# Designing a minibinder against RimM

The target is the ribosome maturation factor RimM from Leptospirillum, possibly a single domain of it.

Target sequence: MEPRMTSESSENSVLVGRMGRPFGVRGFGRVVVLSDNPGRFVDDWGQTFLLAPSSRLTGRSRRLELEETAYKGDILLLKWRGVDSPEALREISGWDILWEGPDDWIPEDPEELRISDLIGMQVIDADSLQDVGKIVDFYERPGQDLLAIEAEGREVLCPFVEPLVPRIDRDKREVYVQWSIVGTSG

Starting design, a 68-residue minibinder: SRRRYVILDVPGDDEEAALEFLRIVREEGLPGAYVDGPNQAILALRENLPAYKRAWRRFEREFLRRRR

The predicted pose of the binder on its target:
């Protein structure tokens, strides 16, 4: 039996734009943006998109690597690797631009967590796994917030950064802290 | 004006992929607190979302595409 073919990438694809007419002589084309994600086309690193006519019934498609992004005023211009002339760009004019990558891991409206939501959580030493205290307050500072931890009758301040707070377990209401660095005492 | 944090759940059913993405985030120097709840997650300032989206696209190019 012959191997089947391609994956079901079109079922999992997202329409992000539409190619317009050529611009210039290098193979750039004008693009109608159909995505609310402003970073979709800004990346310097080559991303591969699926381009296909709006009528999917033809089965025609090309996977093209994004080579360069430019703007003329508010008009987005894209250069695809291997599409190096206005004639080559015309072959895909009017085509949809589809993103076939994994589901967008970063949603447009991700769940917010306010640092005050951590108040009342238990503090666990990340190394010993012992309960060392409880978050009782926070302080805003330029660049980073501070957690106030009550431990043994004292208030210990912990910068809210990954090296010092490597883990938060929201279900168990536990905050893991590098207590050998943060705890105590001077 | 309080900072707004967002929770960016790292897909948890592929631990190798999740660790590779976190490596890229650290290599790019992106600020945030890392959260290990029901899934691994990053607690990030909302204002840094564009940078996290760029790191994700780099991860897709360098890791997910290479797994084919």
């Amino acid at each position: 039996m012959e191997p089947r073919m391609t994956s079901e990438s079109s079922e999992n694809s997202v329409l992000v734009g539409r190619m317009g007419r050529p611009f210039g002589v290098r193979g750039f084309g004008r693009v109608v943006v159909l995505s609310d994600n402003p970073g979709r086309f800004v990346d310097d690193w080559g991303q591969t998109f699926l381009l296909a006519p709006s009528s999917r019934l033809t089965g025609r498609s090309r996977r093209l690597e994004l080579e360069e992004t430019a703007y003329k005023g508010d008009i987005l211009l894209l250069k695809w690797r291997g599409v190096d002339s206005p004639e080559a760009l015309r072959e895909i004019s009017g085509w949809d631009i589809l993103w076939e990558g994994p589901d967008d891991w970063i949603p447009e409206d991700p769940e917010e967590l306010r640092i005050s939501d951590l108040i009342g959580m238990q503090v666990i030493d990340a190394d010993s796994l012992q309960d060392v205290g409880k978050i009782v307050d926070f302080y805003e500072r330029p660049g980073q917030d501070l957690l106030a931890i009550e431990a043994e009758g004292r208030e210990v301040l912990c910068p809210f950064v990954e090296p010092l707070v490597p883990r938060i377990d929201r279900d168990k209401r536990e905050v893991y802290v590098q207590w050998s660095i943060v705890g105590t005492s001077g | 004006s309080r900072r707004r944090y967002v929770i960016l759940d790292v897909p948890g059913d592929d631990e190798e992929a999740a660790l590779e993405f976190l490596r890229i985030v650290r290599e790019e120097g992106l600020p945030g607190a890392y959260v290990d709840g029901p899934n691994q997650a990053i607690l990030a300032l909302r204002e840094n979302l564009p940078a996290y989206k760029r790191a994700w696209r780099r991860f897709e190019r360098e890791f997910l595409r290479r797994r084919r």

The site spans target loops and strands around residues 103–115, 138–145 and 160–171, along with P38, D43 and D44. All structures here are computed, and every effect on binding is judged from the modelled interface rather than measured. Mutations are always in the binder, and each round starts from the best design so far.

## The binder's loops, first strand and second helix

Round 1 makes the loop mutations S1R/Y34E. The starting design has no reliable pose, so neither old residue has known contacts. One would expect the variant to bind more weakly than the start. It has no reliable pose either, leaving the drop unexplained.

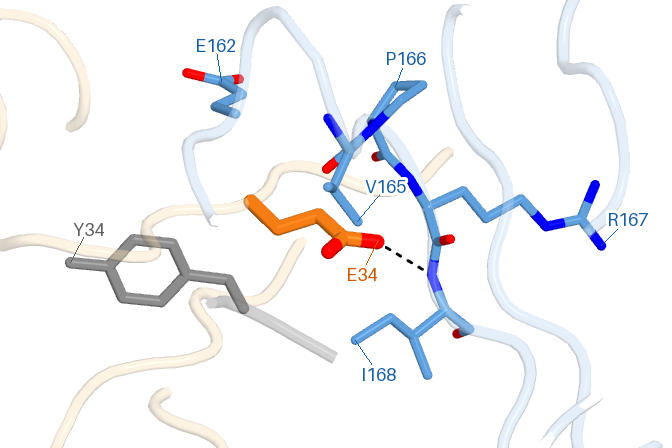
Y34E near target E162, P166, R167 and I168, with the old side chain gray, the new one orange and target residues blue. Throughout, dashed lines are the polar contacts of just the one model drawn; the discussion ignores those that don't recur across predictions.

Round 2 tries L8Y/W56Y/R61Q, in the first strand and second helix, again with no established contacts. For this variant, the predicted strength of binding shrinks. Its placement remains uncertain, and the starting design stays.

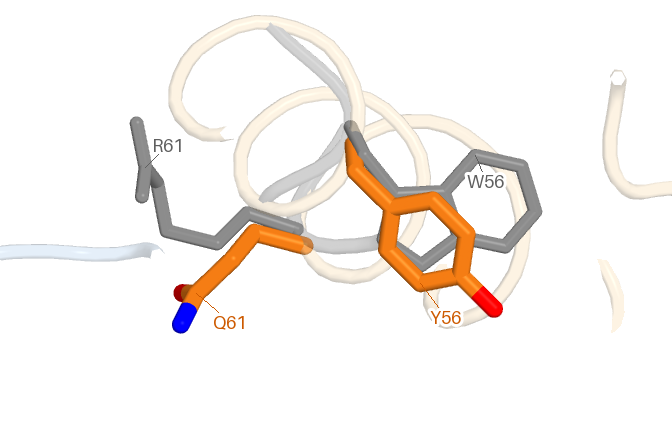
W56Y and R61Q, with the old binder laid onto the new pose and no target residue close enough to draw.

Round 3 makes V10K, replacing a loop valine with no known partner. Within the binder, this change increases predicted affinity and is carried forward. A pose emerges in which binder K10 grazes target W105, though so light a contact hardly explains the gain.

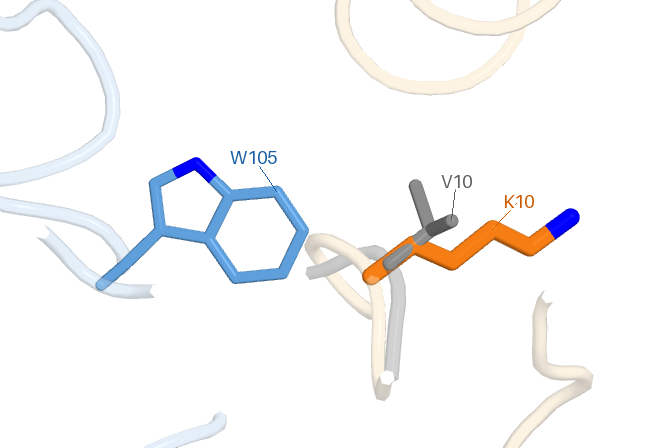
V10K beside target W105, with the old binder laid onto the new pose.

Round 4 combines the loop mutations G32A/Y34E/Q40Y. Binder G32 brushes target E162, binder Y34 makes backbone hydrogen bonds with target P166 and I168, and binder Q40 has no lasting contact. The trio probably leaves the binder binding much more tightly in the model, and all three are kept.

Binder E34 retains the backbone bonds and packs against target R167, while positions 32 and 40 gain no contacts. Binder A33 now rests on target E162 and P166, and binder D9 forms a backbone hydrogen bond to target W105. Binder D36 lets go of target R167, and binder Y5 of target I115. Glutamate may suit the nearby arginine, and alanine may steady the loop. Still, no mutation is isolated, and Y34E was also part of round 1's decline.

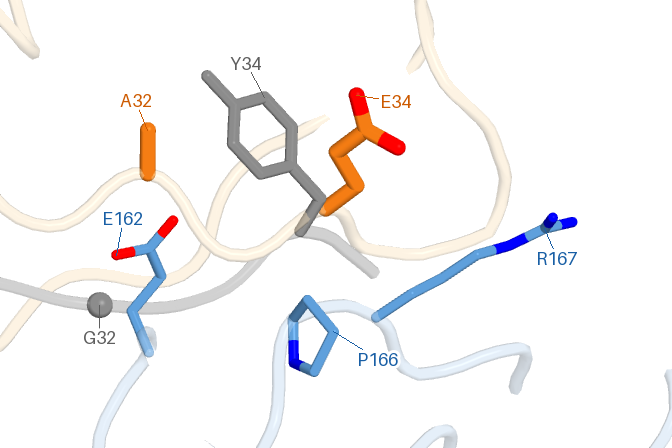
Y34E and G32A near target E162, P166 and R167, with the old binder laid onto the new pose.

## Contacts around target P110 and D145

Round 5 tries Y5M/L64V/R68S. In the first strand, binder Y5 pairs its backbone with target L113, hydrogen-bonds to D145 and packs on F160. Binder L64, in the second helix, lies against target W99 and P102, and binder R68 has no stable partner. Assessed computationally, the variant falls far short of the best design so far.

Binder M5 keeps the pairing and packs on target L113 and F160, but loses the D145 bond. Binder V64 loses its contacts, and binder R3 and L8 each lose some. These losses plausibly outweigh a new salt bridge between binder R46 and target E112.

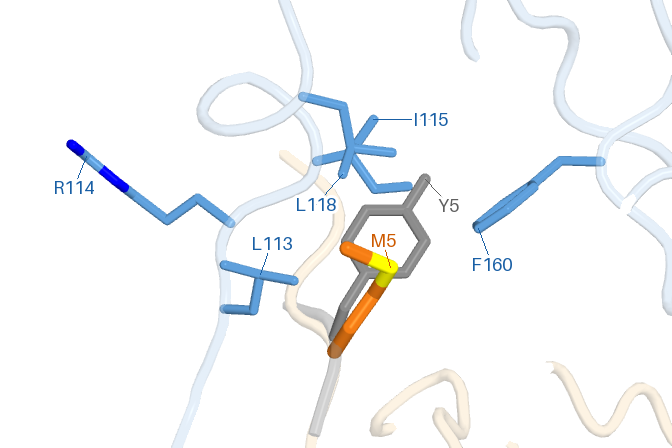
Y5M among target L113, I115 and F160, with the old binder laid onto the new pose.

Round 6 makes L49N/R57Q in the second helix. Binder L49 packs on target P110, and binder R57 skims target G39, R40, D43 and D44. One would expect this variant to bind far more weakly. No reliable pose remains, perhaps because polar asparagine is a poor replacement for leucine against a proline ring, though R57Q may contribute.

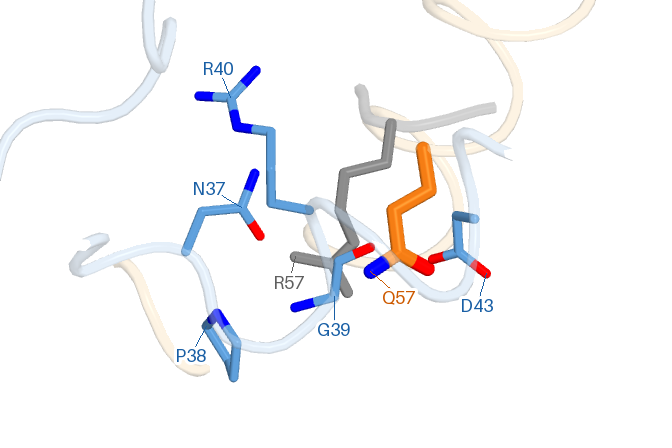
R57Q near target P38, G39, R40 and D43, with the variant laid onto the earlier pose.

Round 7 tries R3E/A33Y, both in loops. Binder R3 hydrogen-bonds to the backbone of target R141, P142 and G143, packs on Q144 and forms a salt bridge with D145. Binder A33 sits against target E162 and P166. The predicted strength of binding shrinks sharply, and the pose becomes uncertain. Glutamate would repel target D145, and tyrosine may be too bulky for the alanine's place. Either could be responsible.

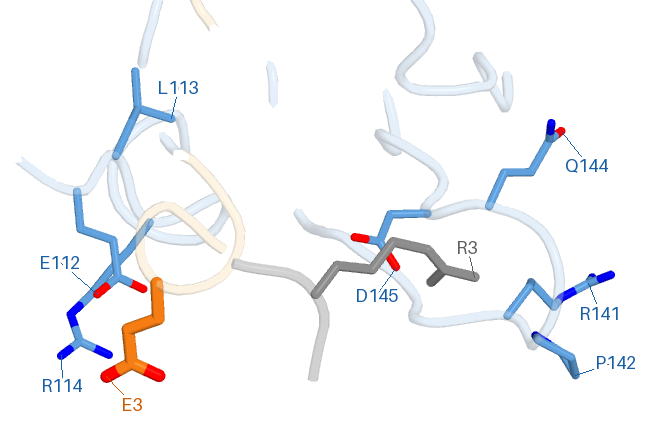
R3E near target R141, P142, Q144 and D145, with the variant laid onto the earlier pose.

Round 8 makes R2K. Binder R2, in the N-terminal loop, packs against target E140 and forms a salt bridge with it. The change leaves predicted affinity about the same and is not adopted. Lysine only brushes that glutamate, suggesting that the bridge adds little.

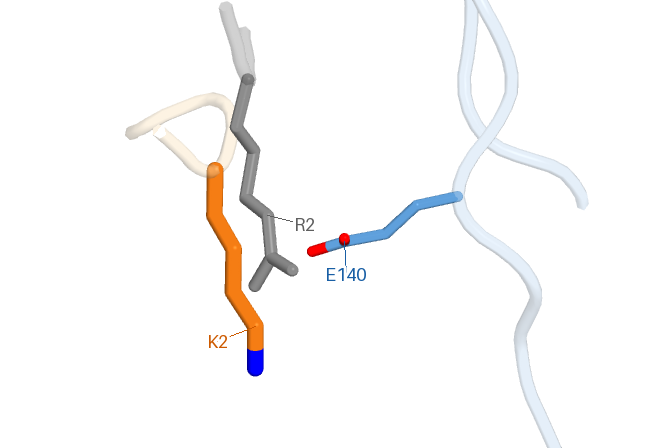
R2K beside target E140.

## Contacts around target I106 and R170

Round 9 tries L8Q/V35A. Binder L8 packs from the first strand onto target W105, I106 and P110, while binder V35, in a loop, lightly touches target I168 and R170. The pair probably leaves the binder binding far less tightly in the model. The pose is no longer dependable. A polar amide on this hydrophobic patch is a plausible cause, although V35A is not tested separately.

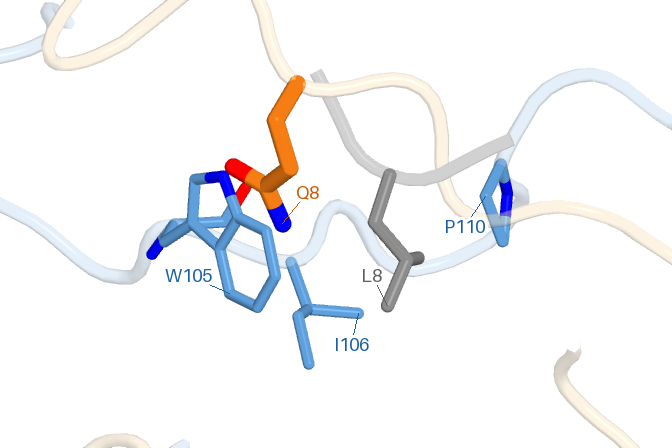
L8Q near target W105, I106 and P110, with the variant laid onto the earlier pose.

Round 10 makes D36N/Y52M. Binder D36 hydrogen-bonds to the backbone of target I168 and R170, and both packs on and forms a salt bridge with R170, despite lying near the like-charged D169. Binder Y52, in the second helix, grazes target I106. Assessed in the model, the variant greatly underperforms the best design so far.

Binder N36 keeps the hydrogen bonds and packing but loses the salt bridge, and M52 still only grazes its partner. Binder A33 slips off target E162, and binder L43 off target F160. The attraction to target R170 may be worth more than relief from the repulsion by D169.

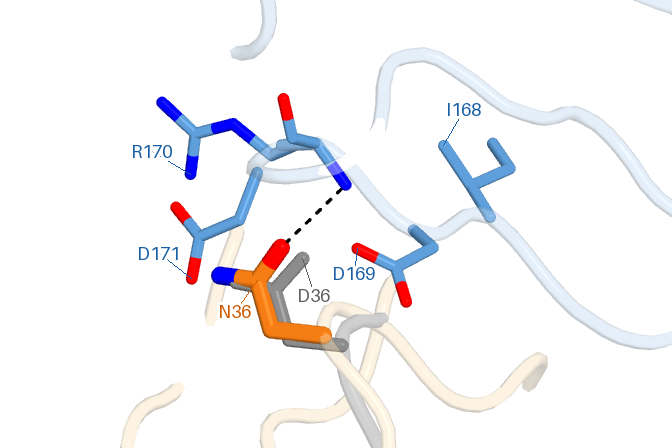
D36N near target I168, D169 and R170.

Round 11 tries L8I/K10V. Binder L8 lies against target W105, I106 and P110, and binder K10 has a backbone hydrogen bond to target W105. One would expect the variant to bind more tightly, and both mutations are carried forward.

Binder I8 packs only on target I106, and the restored V10 just brushes target W105, so contacts do not explain the gain. Isoleucine stays hydrophobic and, being β-branched, may favor the strand. The lysine that helped in round 3 appears dispensable in this setting.

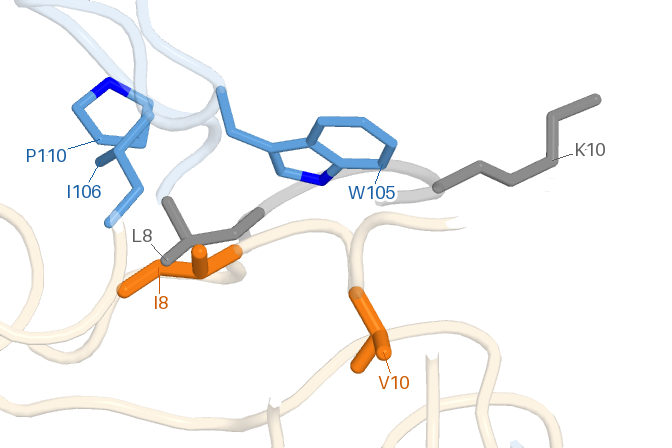
L8I and K10V near target W105, I106 and P110.

## The binder's N-terminal segment and second helix

Round 12 combines Y5F/I8E/R57K. Binder Y5 pairs with target L113, hydrogen-bonds to D145 and now packs on both I115 and F160. Binder I8 rests on target I106, and binder R57 on target P38. For this variant, the predicted strength of binding drops steeply, and no trustworthy pose remains. Removing the tyrosine hydroxyl and placing a charge against target I106 could each be costly.

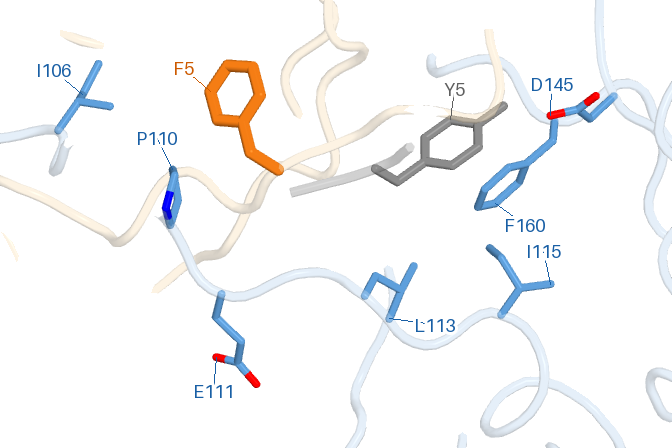
Y5F near target L113, I115, D145 and F160, with the variant laid onto the earlier pose.

Round 13 tries R3N/Y5H/R65T. Binder R3 grips target R141 and G143 to D145, binder Y5 holds the contacts just described, and binder R65 lightly touches target D43 and D44 from the second helix. These changes greatly decrease predicted affinity.

The pose shifts, and binder N3 bonds to the backbone of target L113 instead. Binder H5 keeps its bond to target D145 but loses I115, and binder T65 has no lasting contact. The salt bridge to target E112 passes from binder R4 to R46. Losing the arginine at position 3 is a likely cause, and a polar bond from position 5 is not enough to compensate.

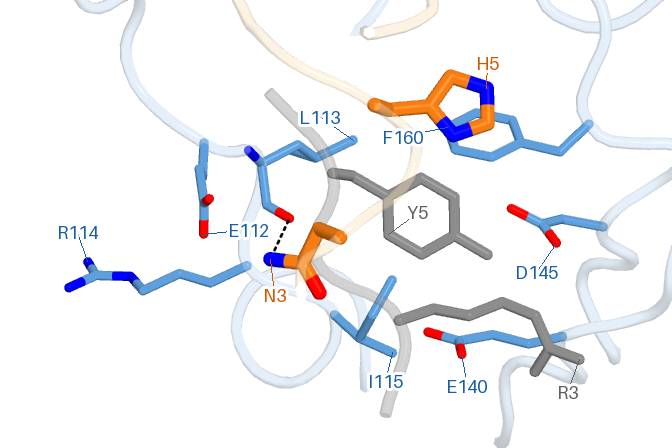
Y5H and R3N near target L113, I115, D145 and F160.

## Contacts around target E162 and D109

Round 14 makes P31E/A32R/R46K. Binder loop residues P31 and A32 brush target E162, and binder R46, in the second helix, skims target E108, D109 and P110. The set probably leaves the binder binding much less tightly in the model.

Binder R32 gains a backbone bond with target E162, binder K46 a salt bridge with target D109, and binder V10 packing on target W105. Yet the pose shifts, and binder A33 leaves target P166. The loop's original shape may matter more than the added contacts.

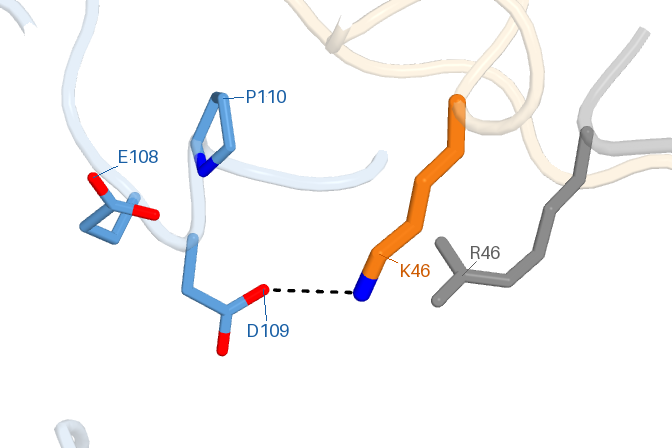
R46K near target E108, D109 and P110.

Round 15 tries R2N/R46F/L49Y. Binder R2 now only grazes target E140, binder R46 skims target E108 to P110, and binder L49 packs on target P110. Assessed computationally, the variant does far worse than the best design so far and has no reliable pose. Two aromatic rings may crowd this acidic loop. Together with round 6, this hints that position 49 prefers a moderately sized aliphatic side chain.

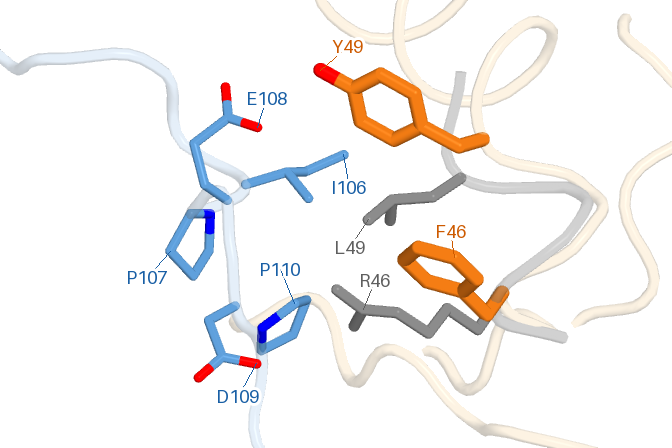
L49Y and R46F near target I106, E108, D109 and P110, with the variant laid onto the earlier pose.

## The flanks near target R170 and W105

Round 16 makes D36S/R57F/R65M. Binder D36 has its backbone bonds and salt bridge around target I168 and R170, binder R57 lies on target P38, and binder R65 brushes target D43 and D44. One would expect the variant to bind more weakly.

Binder S36 still bonds with target I168 and R170 and packs on D169, but has no salt bridge. Binder F57 moves to target N37, and binder M65 has no stable partner. As in round 10, the missing charge at position 36 may contribute.

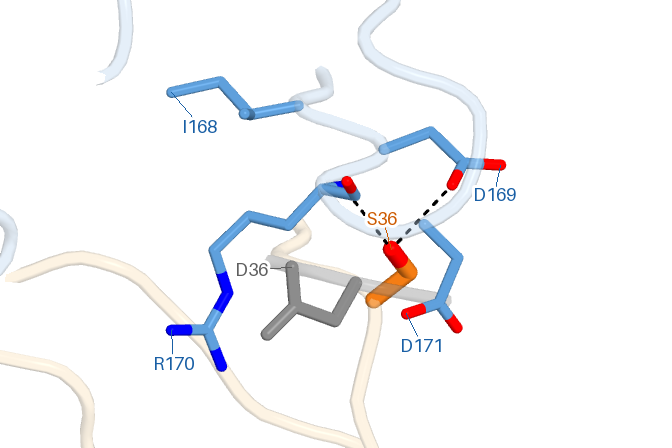
D36S near target I168, D169 and R170.

Round 17 tries S1R/D9E. Binder S1 has no lasting contact, and binder D9, in the first strand, makes a backbone hydrogen bond to target W105. The predicted strength of binding persists at about the same level, and neither mutation is kept. Binder R1 only grazes target P142, and E9 preserves the backbone bond, which presumably depends little on side-chain length.

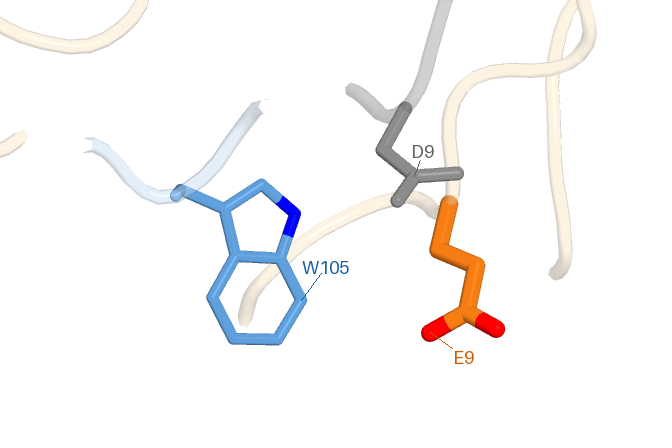
D9E beside target W105.

## The whole interface

The best design overall comes from round 11 and differs from the start by L8I/G32A/Y34E/Q40Y. It is predicted to bind far better than the start, with a confidently modelled interface.

Final sequence: SRRRYVIIDVPGDDEEAALEFLRIVREEGLPAAEVDGPNYAILALRENLPAYKRAWRRFEREFLRRRR

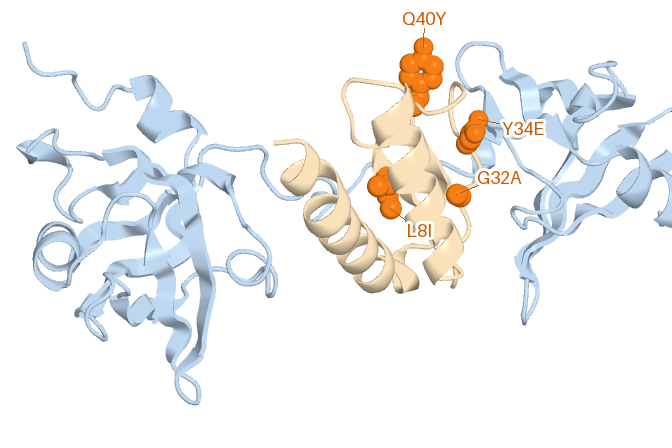
The final complex, with the target pale blue, the binder pale orange and side chains that differ from the start as orange spheres.

The predictions favor a binder that pairs backbone with the target in two places: binder Y5 and I7 with target L113 and E111, and binder E34 and D36 with target P166 and I168. Nonpolar packing surrounds these pairings. Binder I8 and K53 meet target I106, binder P11 and W56 meet target W105, binder V6 and L49 meet target P110, and binder L43 meets target L113 and F160.

Most mutations came in groups, so side-chain preferences are inferences. The models favor arginine at binder position 3 for target D145 and the backbone nearby. They favor tyrosine at 5, which both bonds to target D145 and packs on I115 and F160. They also favor aliphatic residues at 8 and 49, alanines at 32 and 33, glutamate at 34 beside target R167, and aspartate at 36 for target R170. Positions 1, 2 and 9 tolerate R, K and E respectively.

The predictions argue against polar residues at binder positions 8 and 49, bulky ones at 32, 33 and 49, and loss of the charge at 3 or 36. They also discourage accepting a new salt bridge at the cost of the established pose and packing.